# Designing a minibinder for a PolB-like exonuclease domain

How does a small helical protein hold on to a surface where lysines and arginines lie among greasy side chains and the occasional glutamate? Burying any of those charges means stripping away water, a cost the interface has to repay. This is the problem posed by our target, a predicted 3'-5' exonuclease PolB-like domain-containing protein from Cytophagales. All structures and binding outcomes here are computer predictions, not measurements.

Target sequence: MEALKDILFLDIETVSATGSYTDLDERLKTLWSRKASFLKKGEDITEEELYFQRAGIYAEFGKVVTIGLGYFHVEEGKPSFRVKALYDHDEKALLEKFNTILIKMGSENLRLCAHNGREFDFPYLSRRMLIHGISLPSALDLSGKKPWEVNHLDTMDMWKFGDWKHYTSLDLLAAIFNIDSSKSDMNGGDVNKVYYHTEDLEKIASYCVRDVIVTARVFLKLKNISLNELEVITTPPN

Starting binder, 69 residues: SLKDYLDPEDRKFYEAVAAGERDPEDTADRMSGIISAAAAKGATLTDEDIDVARRAGMIIQEIRFATGQ

Structure prediction before any mutation:
Amino acid sequence: MEALKDILFLDIETVSATGSYTDLDERLKTLWSRKASFLKKGEDITEEELYFQRAGIYAEFGKVVTIGLGYFHVEEGKPSFRVKALYDHDEKALLEKFNTILIKMGSENLRLCAHNGREFDFPYLSRRMLIHGISLPSALDLSGKKPWEVNHLDTMDMWKFGDWKHYTSLDLLAAIFNIDSSKSDMNGGDVNKVYYHTEDLEKIASYCVRDVIVTARVFLKLKNISLNELEVITTPPN
Amino acid sequence: SLKDYLDPEDRKFYEAVAAGERDPEDTADRMSGIISAAAAKGATLTDEDIDVARRAGMIIQEIRFATGQ
Repeated sequence: MEALKDILFLDIETVSATGSYTDLDERLKTLWSRKASFLKKGEDITEEELYFQRAGIYAEFGKVVTIGLGYFHVEEGKPSFRVKALYDHDEKALLEKFNTILIKMGSENLRLCAHNGREFDFPYLSRRMLIHGISLPSALDLSGKKPWEVNHLDTMDMWKFGDWKHYTSLDLLAAIFNIDSSKSDMNGGDVNKVYYHTEDLEKIASYCVRDVIVTARVFLKLKNISLNELEVITTPPN
Repeated sequence: SLKDYLDPEDRKFYEAVAAGERDPEDTADRMSGIISAAAAKGATLTDEDIDVARRAGMIIQEIRFATGQ
């Protein structure tokens, strides 16, 4: 259980900052058009269509709509994994709530864990917080740090074992370890459509919670930790 | 291999990135476009191609999207 102490598992779901390229202010439209001219080489796709499909990947053109959070807890010698989703249409409110949680947990002592979180989730959250004028908690204050100075965990990196070119999806790792990753009726490419067209943020949040649980179970396998009676407890968002 | 699908200008760019040379502006976006175009023609990326994409500054989410994976 010492190996599980002070670890916060997380996953984010992101969408384009607006539902349409045409809703961007003129400066951002120009900057997106320049980016799109490089991105769509050899593809028969408009910059408007590309915005909808890809803008959520980039913190400068997207936003966070869901943050899944989970941690291991031991009560009376019984381990549990507690998980919830924070979600909101108001990204600033979402990020302020997330920041409050990190501070309450003792941000300076936390190790964040995500699948490819070092390249995606952690910098995305930091960038979006700064865009909203939110001071970074110590857990996300990573600017200027060398890679070996960052104490966070990344399940994609943990599977490399020195083979730095070995990139493995969360779903493949789950399958190899016989962890039910449950192919949801949604994948990462569908998030923007579910958010803007179906308008079902709760479905996105449910997807996010499942990925946090899978990430945590993969982490246990990577550390060779067996928790025979692990109860997974999904708590309501606060 | 990705190189089998590149015109001469794109091949020169690819090789420069592989050698550690980078345009400080838009290198990742240009590589993403090259990969997308090659993938549309049936290309699959080798481990070397993925390494070159990473040297261009692409993250895995970008590589997956560009290849349709």

Each design is made from, and compared with, the best sequence so far, called the template. Substitutions are always in the binder.

## 1. Arginine 30 to glutamate, glutamate 62 to lysine

The predicted effect of these two charge reversals is sharply reduced target engagement. In the template, Arg30 in helix 2 only grazes target Phe38, while Glu62 in helix 4 rests on target Tyr58 and hydrogen-bonds to it. The variant has no reliable docked structure, so neither substitution can be singled out. The template stays.

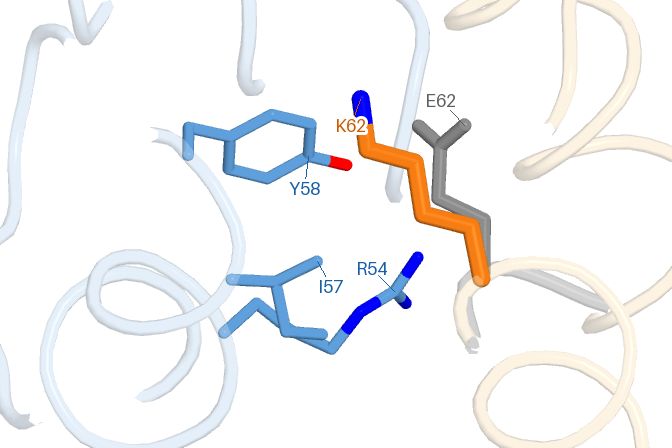
Glutamate 62 to lysine near target Arg54, Ile57 and Tyr58, with the old side chain gray, the new one orange and target residues blue. The close-ups each come from a single predicted structure, whose polar contacts are dashed; some don't hold up in repeat predictions, and the text doesn't count them.

## 2. Isoleucine 59 to threonine, phenylalanine 65 to leucine

This pair seems to enhance predicted affinity. In the loop before helix 4, Thr59 keeps isoleucine's contact with target Glu119 but leaves Phe120. Leu65, in helix 4, still lies against target Arg54 and Ile57 but no longer reaches Gln53.

Binder Ile60 gains a backbone hydrogen bond to Glu119, which may outweigh losing its contact with target Met156 and the bond from binder Gln61 to target Asn116. Both substitutions enter the template.

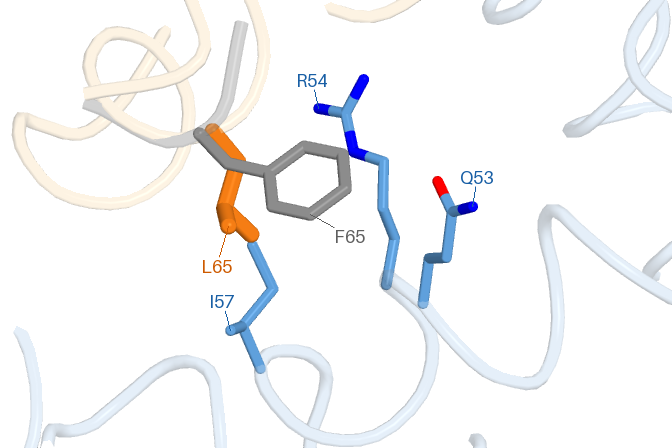
Phenylalanine 65 to leucine beside target Gln53, Arg54 and Ile57.

## 3. Aspartate 10 to glutamate, leucine 65 to phenylalanine

The computed outcome is a loss of binding. Glu10 in helix 1 preserves the salt bridge to target Lys41 and adds packing against it. The restored Phe65 touches target Arg54 but misses Ile57. That missing hydrophobic contact may matter, although the two substitutions cannot be separated. Neither is kept.

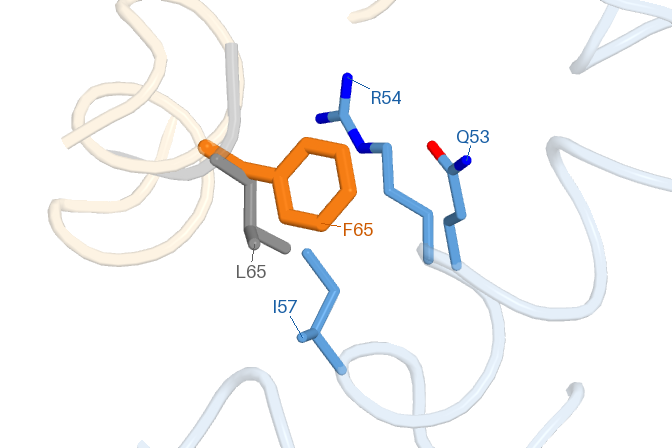
Leucine 65 to phenylalanine beside target Gln53, Arg54 and Ile57.

## 4. Alanine 37 to phenylalanine, arginine 54 to alanine

This variant behaves in the model as a compromised binder. Ala37 in helix 2 sits against target Lys41, where a ring may not fit. Binder Arg54 in helix 3 pairs with target Glu119 and both stacks against and hydrogen-bonds to Tyr167, work that a methyl group cannot do. No dependable complex emerges to test either explanation, and the design is dropped.

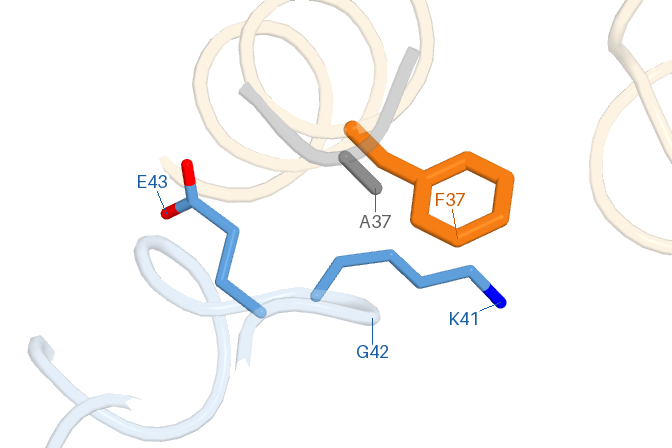
Alanine 37 to phenylalanine near target Lys41, Gly42 and Glu43.

## 5. Serine 32 to valine, arginine 54 to serine

Predicted target engagement falls far below the template's. Ser32 in helix 2 only brushes target Leu39 and Arg54, so it has few contacts to lose. Serine at binder position 54, however, lacks the charge and reach that served Glu119 and Tyr167. That is the likelier cause, though the variant's placement is too uncertain to tell. Both are discarded.

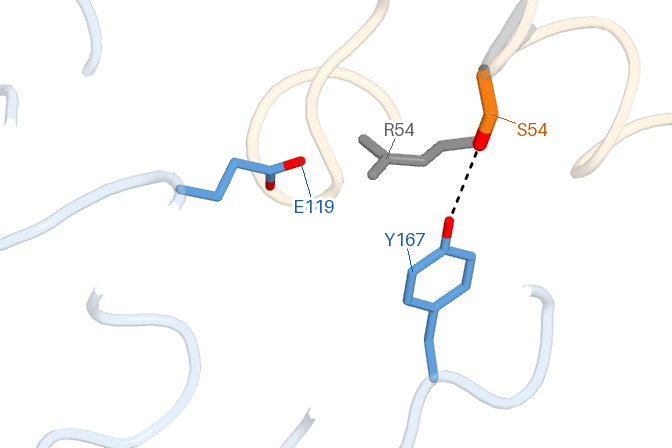
Binder arginine 54 to serine near target Glu119 and Tyr167.

## 6. Serine 32 to aspartate, alanine 40 to lysine

These substitutions are predicted to enhance affinity. Each turns a glancing contact from helix 2 into a charge pair. Asp32 settles against target Leu39 and forms a salt bridge with target Arg54, while binder Lys40 lies along target Glu43 and pairs with it. Matching the local charge plausibly explains the gain, and both join the template.

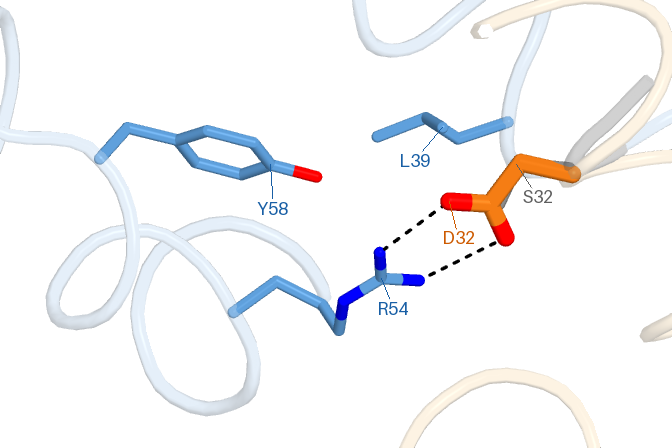
Serine 32 to aspartate beside target Leu39, Arg54 and Tyr58.

## 7. Aspartate 29 to tyrosine, aspartate 32 to asparagine

The modelled outcome is a large loss of binding. Tyr29 in helix 2 retains contacts with target Lys35, Phe38 and Leu39 and adds Tyr58, but gives up the salt bridge to Lys35. Asn32 trades its salt bridge for hydrogen bonds to target Arg54 and Tyr58. Extra neutral contacts apparently cannot replace two charge pairs here, so the aspartates remain.

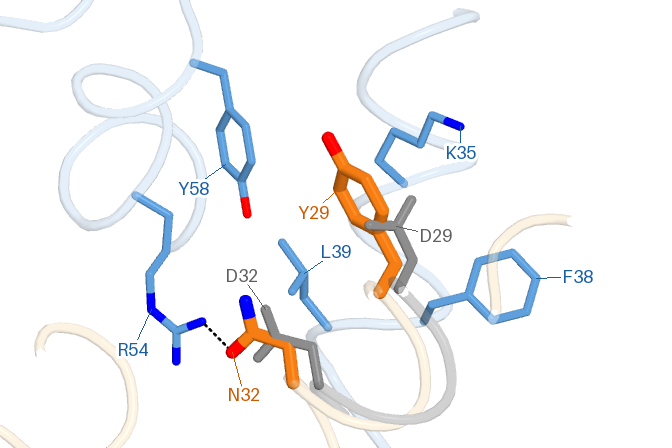
Aspartate 29 to tyrosine and aspartate 32 to asparagine among target Lys35, Phe38, Leu39, Arg54 and Tyr58.

## 8. Proline 24 to aspartate

The variant is predicted to be an improved binder. Neither residue makes a lasting target contact from this loop before helix 2, so contacts do not explain the result. Long-range attraction to the target's basic residues, or a change in loop flexibility, might contribute. Asp24 is carried forward.

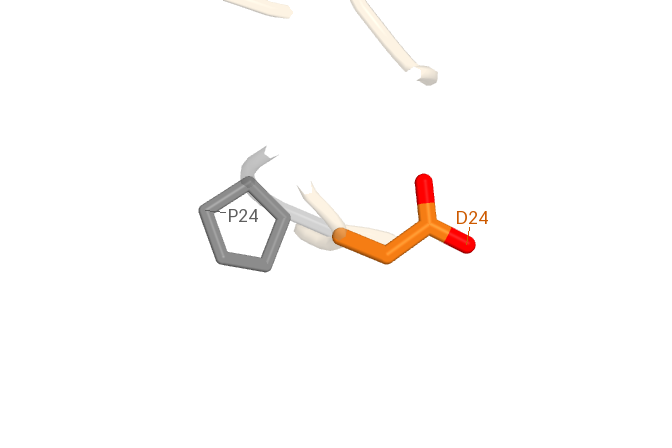
Proline 24 to aspartate, with no target residue near enough to draw.

## 9. Glutamine 61 to aspartate, glutamate 62 to arginine

The computed effect on target engagement is a steep reduction. In helix 4, Asp61 exchanges packing on target Phe120 for a hydrogen bond to Asn116, and nearby Thr59 loses touch with target Glu119. Arg62 keeps both interactions with target Tyr58 but brings positive charge close to target Lys35 and Arg54. Repulsion is a reasonable suspect, consistent with the lysine in design 1. The template is unchanged.

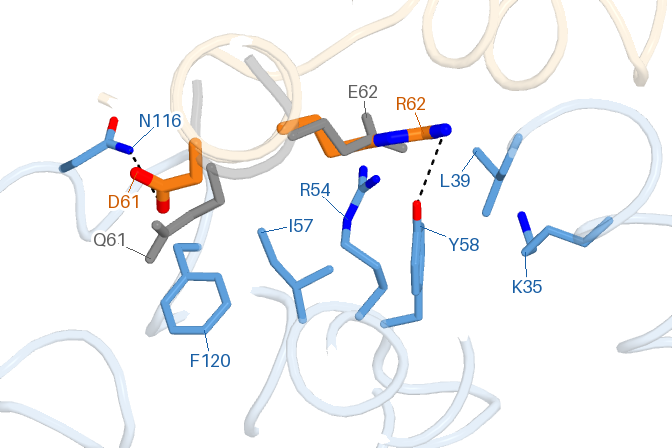
Glutamine 61 to aspartate and glutamate 62 to arginine near target Lys35, Arg54, Tyr58, Asn116 and Phe120.

## 10. Aspartate 51 to proline

Proline seems to diminish modelled affinity. Asp51 in helix 3 lies against target Lys165 and forms a salt bridge with it, whereas Pro51 touches Trp164 instead. The lost charge pair may be responsible, and proline, lacking a backbone amide hydrogen, may also disturb the helix. Asp51 stays.

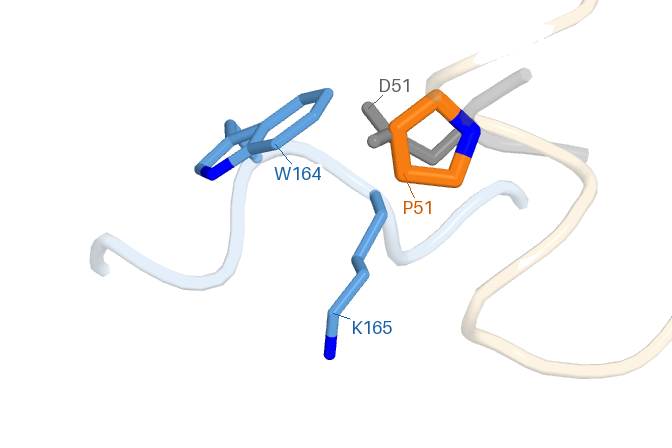
Aspartate 51 to proline beside target Trp164 and Lys165.

## 11. Aspartate 29 to glutamate

The predicted outcome is weaker binding. Glu29 still pairs with target Lys35 and touches Phe38, but loses contact with Leu39. Since the charge is unchanged, the extra methylene presumably makes for a poorer fit. Even a conservative substitution can carry a cost, and this one is not retained.

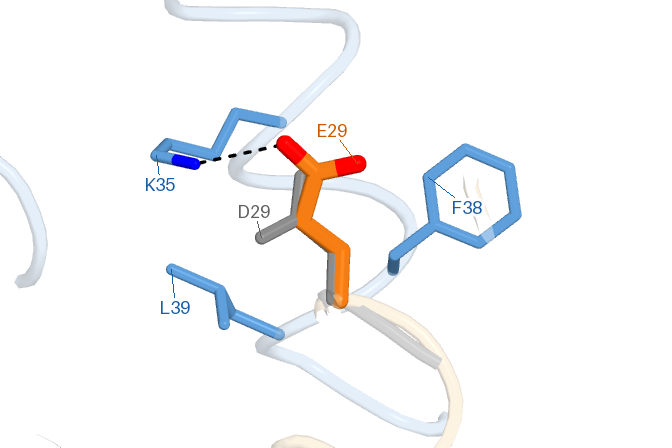
Aspartate 29 to glutamate beside target Lys35, Phe38 and Leu39.

## 12. Serine 36 to methionine, leucine 65 to tyrosine

This variant behaves computationally as an improved binder. Ser36 in helix 2 hardly meets the target, but the longer, hydrophobic Met36 reaches target Leu50. Tyr65 preserves packing on target Arg54 and Ile57, adds Gly189 and hydrogen-bonds to the Gly188 backbone, using a hydroxyl that leucine and phenylalanine lack.

Together these gains appear to outweigh two losses: Asp29 leaves target Leu39, and binder Lys40 no longer pairs with target Glu43. Both substitutions enter the template.

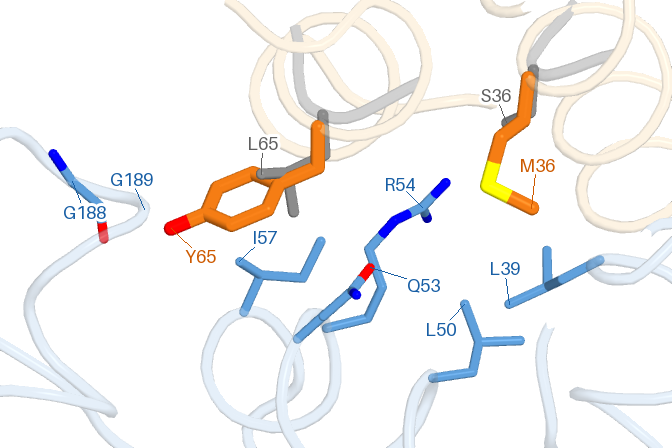
Serine 36 to methionine and leucine 65 to tyrosine with target Leu50, Arg54, Ile57, Gly188 and Gly189.

## 13. Glutamate 25 to tryptophan

The predicted effect is reduced target engagement. Glu25, in the loop before helix 2, forms a salt bridge with target Arg34. Trp25 instead lies against Arg34 and Phe38, and neighboring Asp26 loses its own bridge to Arg34. Aromatic packing seems poor compensation for two charge pairs, and Glu25 remains.

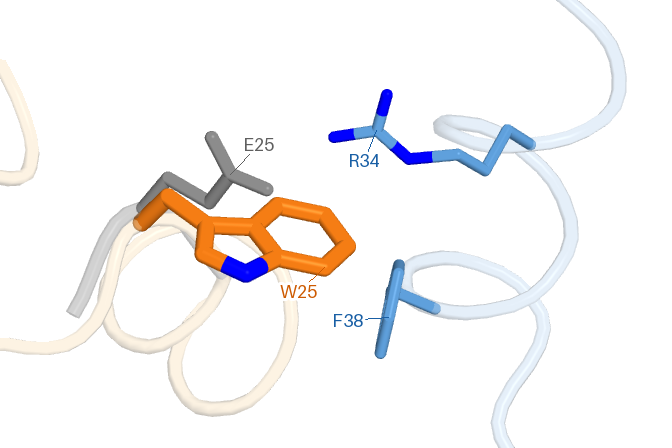
Glutamate 25 to tryptophan beside target Arg34 and Phe38.

## 14. Aspartate 29 to glutamate, alanine 37 to serine

The pair is expected to diminish affinity. Ser37 gains a hydrogen bond to target Glu43 but loses alanine's contact with Lys41, and binder Asp26 parts from target Arg34. Glu29 matches this template's contacts with target Lys35 and Phe38. Because it scored poorly alone in design 11, the serine cannot be blamed outright. Neither is kept.

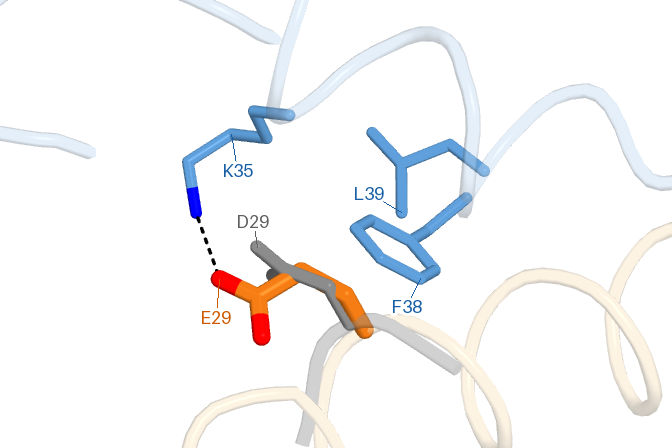
Aspartate 29 to glutamate with target Lys35, Phe38 and Leu39.

## 15. Methionine 36 to serine, arginine 54 to leucine

The computed outcome is a severe loss of binding. Ser36 falls short of target Leu50. Leu54 touches target Trp164 but abandons Glu119 and Tyr167, and binder Asp51 loses its bridge to target Lys165. Binder Lys40 pairs with target Glu43 again, but weakening two separate patches probably costs far more. The design is set aside.

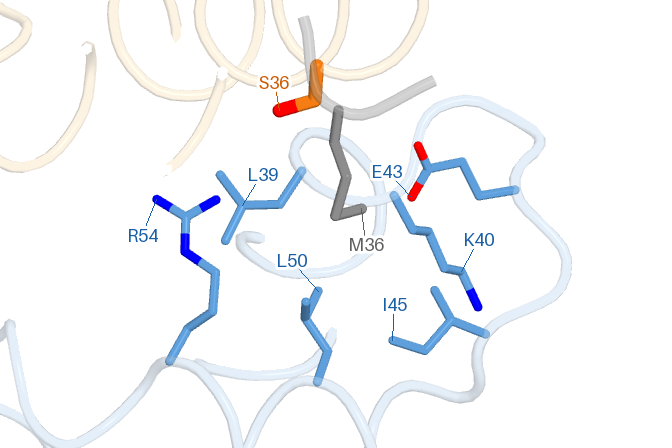
Methionine 36 to serine near target Leu39, Glu43, Leu50 and Arg54.

## 16. Aspartate 32 to serine

This reversion is modelled as a compromised binder. Ser32 loses the salt bridge to target Arg54 and only skims Leu39. Elsewhere, Met36 shifts from target Leu50 to target Lys40, and Tyr65 leaves target Gly189. This single substitution isolates half of design 6 and supports a contribution from Asp32 itself, which stays.

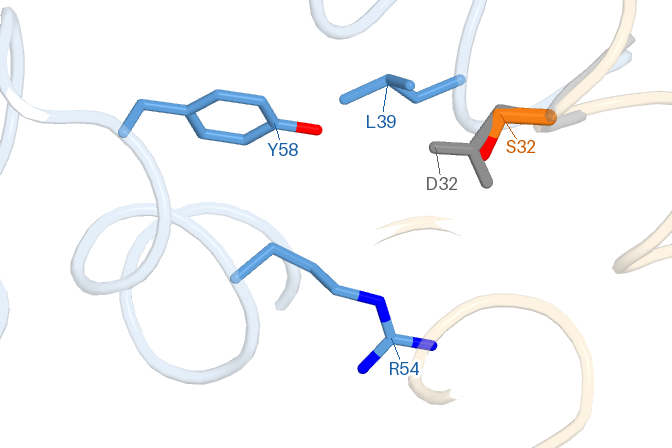
Aspartate 32 to serine beside target Leu39, Arg54 and Tyr58.

## 17. Alanine 37 to leucine, glutamate 62 to lysine

Predicted target engagement is greatly reduced, and the variant cannot be docked with confidence. Leucine may crowd target Lys41 and Glu43, against which Ala37 sits. Lysine replaces the glutamate bonded to target Tyr58, again putting positive charge near basic target residues. Either could be responsible, and both are dropped.

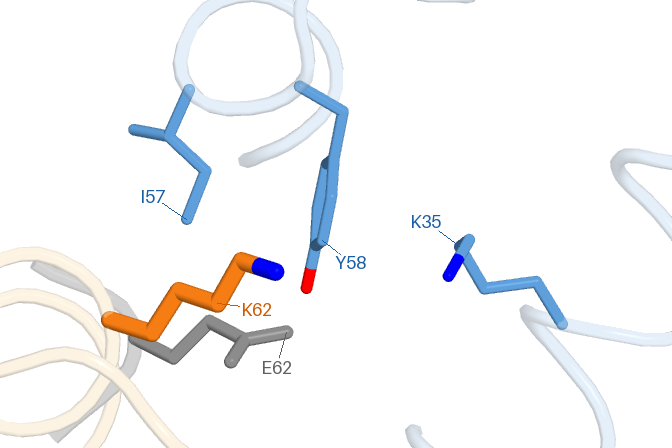
Glutamate 62 to lysine near target Lys35, Ile57 and Tyr58.

## 18. Aspartate 7 to leucine

Leucine seems to diminish computed affinity. Asp7, in a loop near the N-terminus, lightly touches target Lys41, while Leu7 makes no persistent contact. Tyr65 also loses its contact with target Gly189. These small changes explain little, though losing a negative charge near Lys41 may matter. Asp7 is retained.

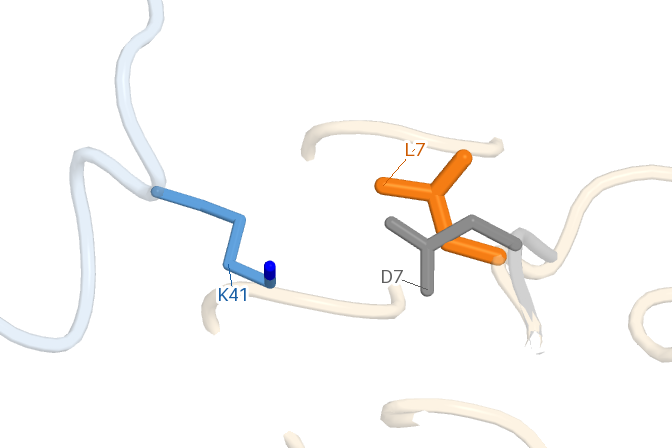
Aspartate 7 to leucine near target Lys41.

## The resulting binder

Design 12 is the best overall, with a confidently modelled interface and far better predicted binding than the start. It carries Asp24, Asp32, Met36, Lys40, Thr59 and Tyr65.

Final sequence: SLKDYLDPEDRKFYEAVAAGERDDEDTADRMDGIIMAAAKKGATLTDEDIDVARRAGMTIQEIRYATGQ

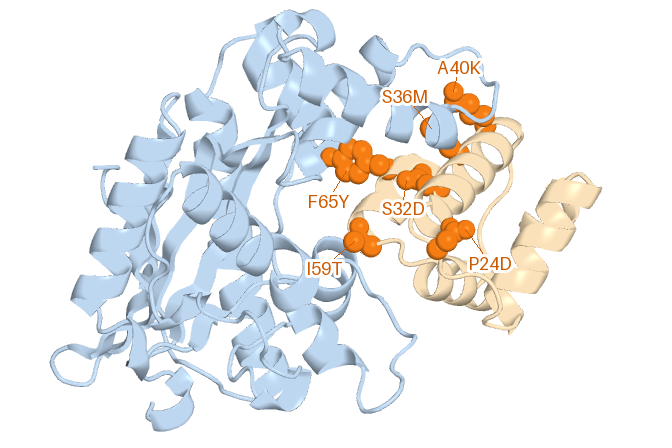
The final complex, with the target pale blue, the binder pale orange and side chains that differ from the start as orange spheres.

## What this target wants

The predictions favor acidic side chains facing the target's basic residues. Binder Glu25 and Asp26 meet Arg34, Asp29 meets Lys35, Asp32 meets Arg54, Asp10 meets Lys41 and Asp51 meets Lys165. Single substitutions support positions 25, 29, 32 and 51, with aspartate preferred to glutamate at 29. Aspartate is also favored at 7 and 24, despite little or no contact.

The main positive charge belongs at binder position 54, where arginine engages target Glu119 and Tyr167. Around these charge pairs, the models favor Met36 reaching target Leu50, Thr59 and Ile60 beside target Glu119, Glu62 on target Tyr58, and Tyr65 spanning target Arg54, Ile57 and the Gly188 backbone.

The predictions argue against trading salt bridges for neutral packing, removing the binder's arginine 54, placing positive charge at 62 or enlarging Ala37. The last three cautions rest on paired substitutions, but every design that makes one of those changes has weaker predicted binding.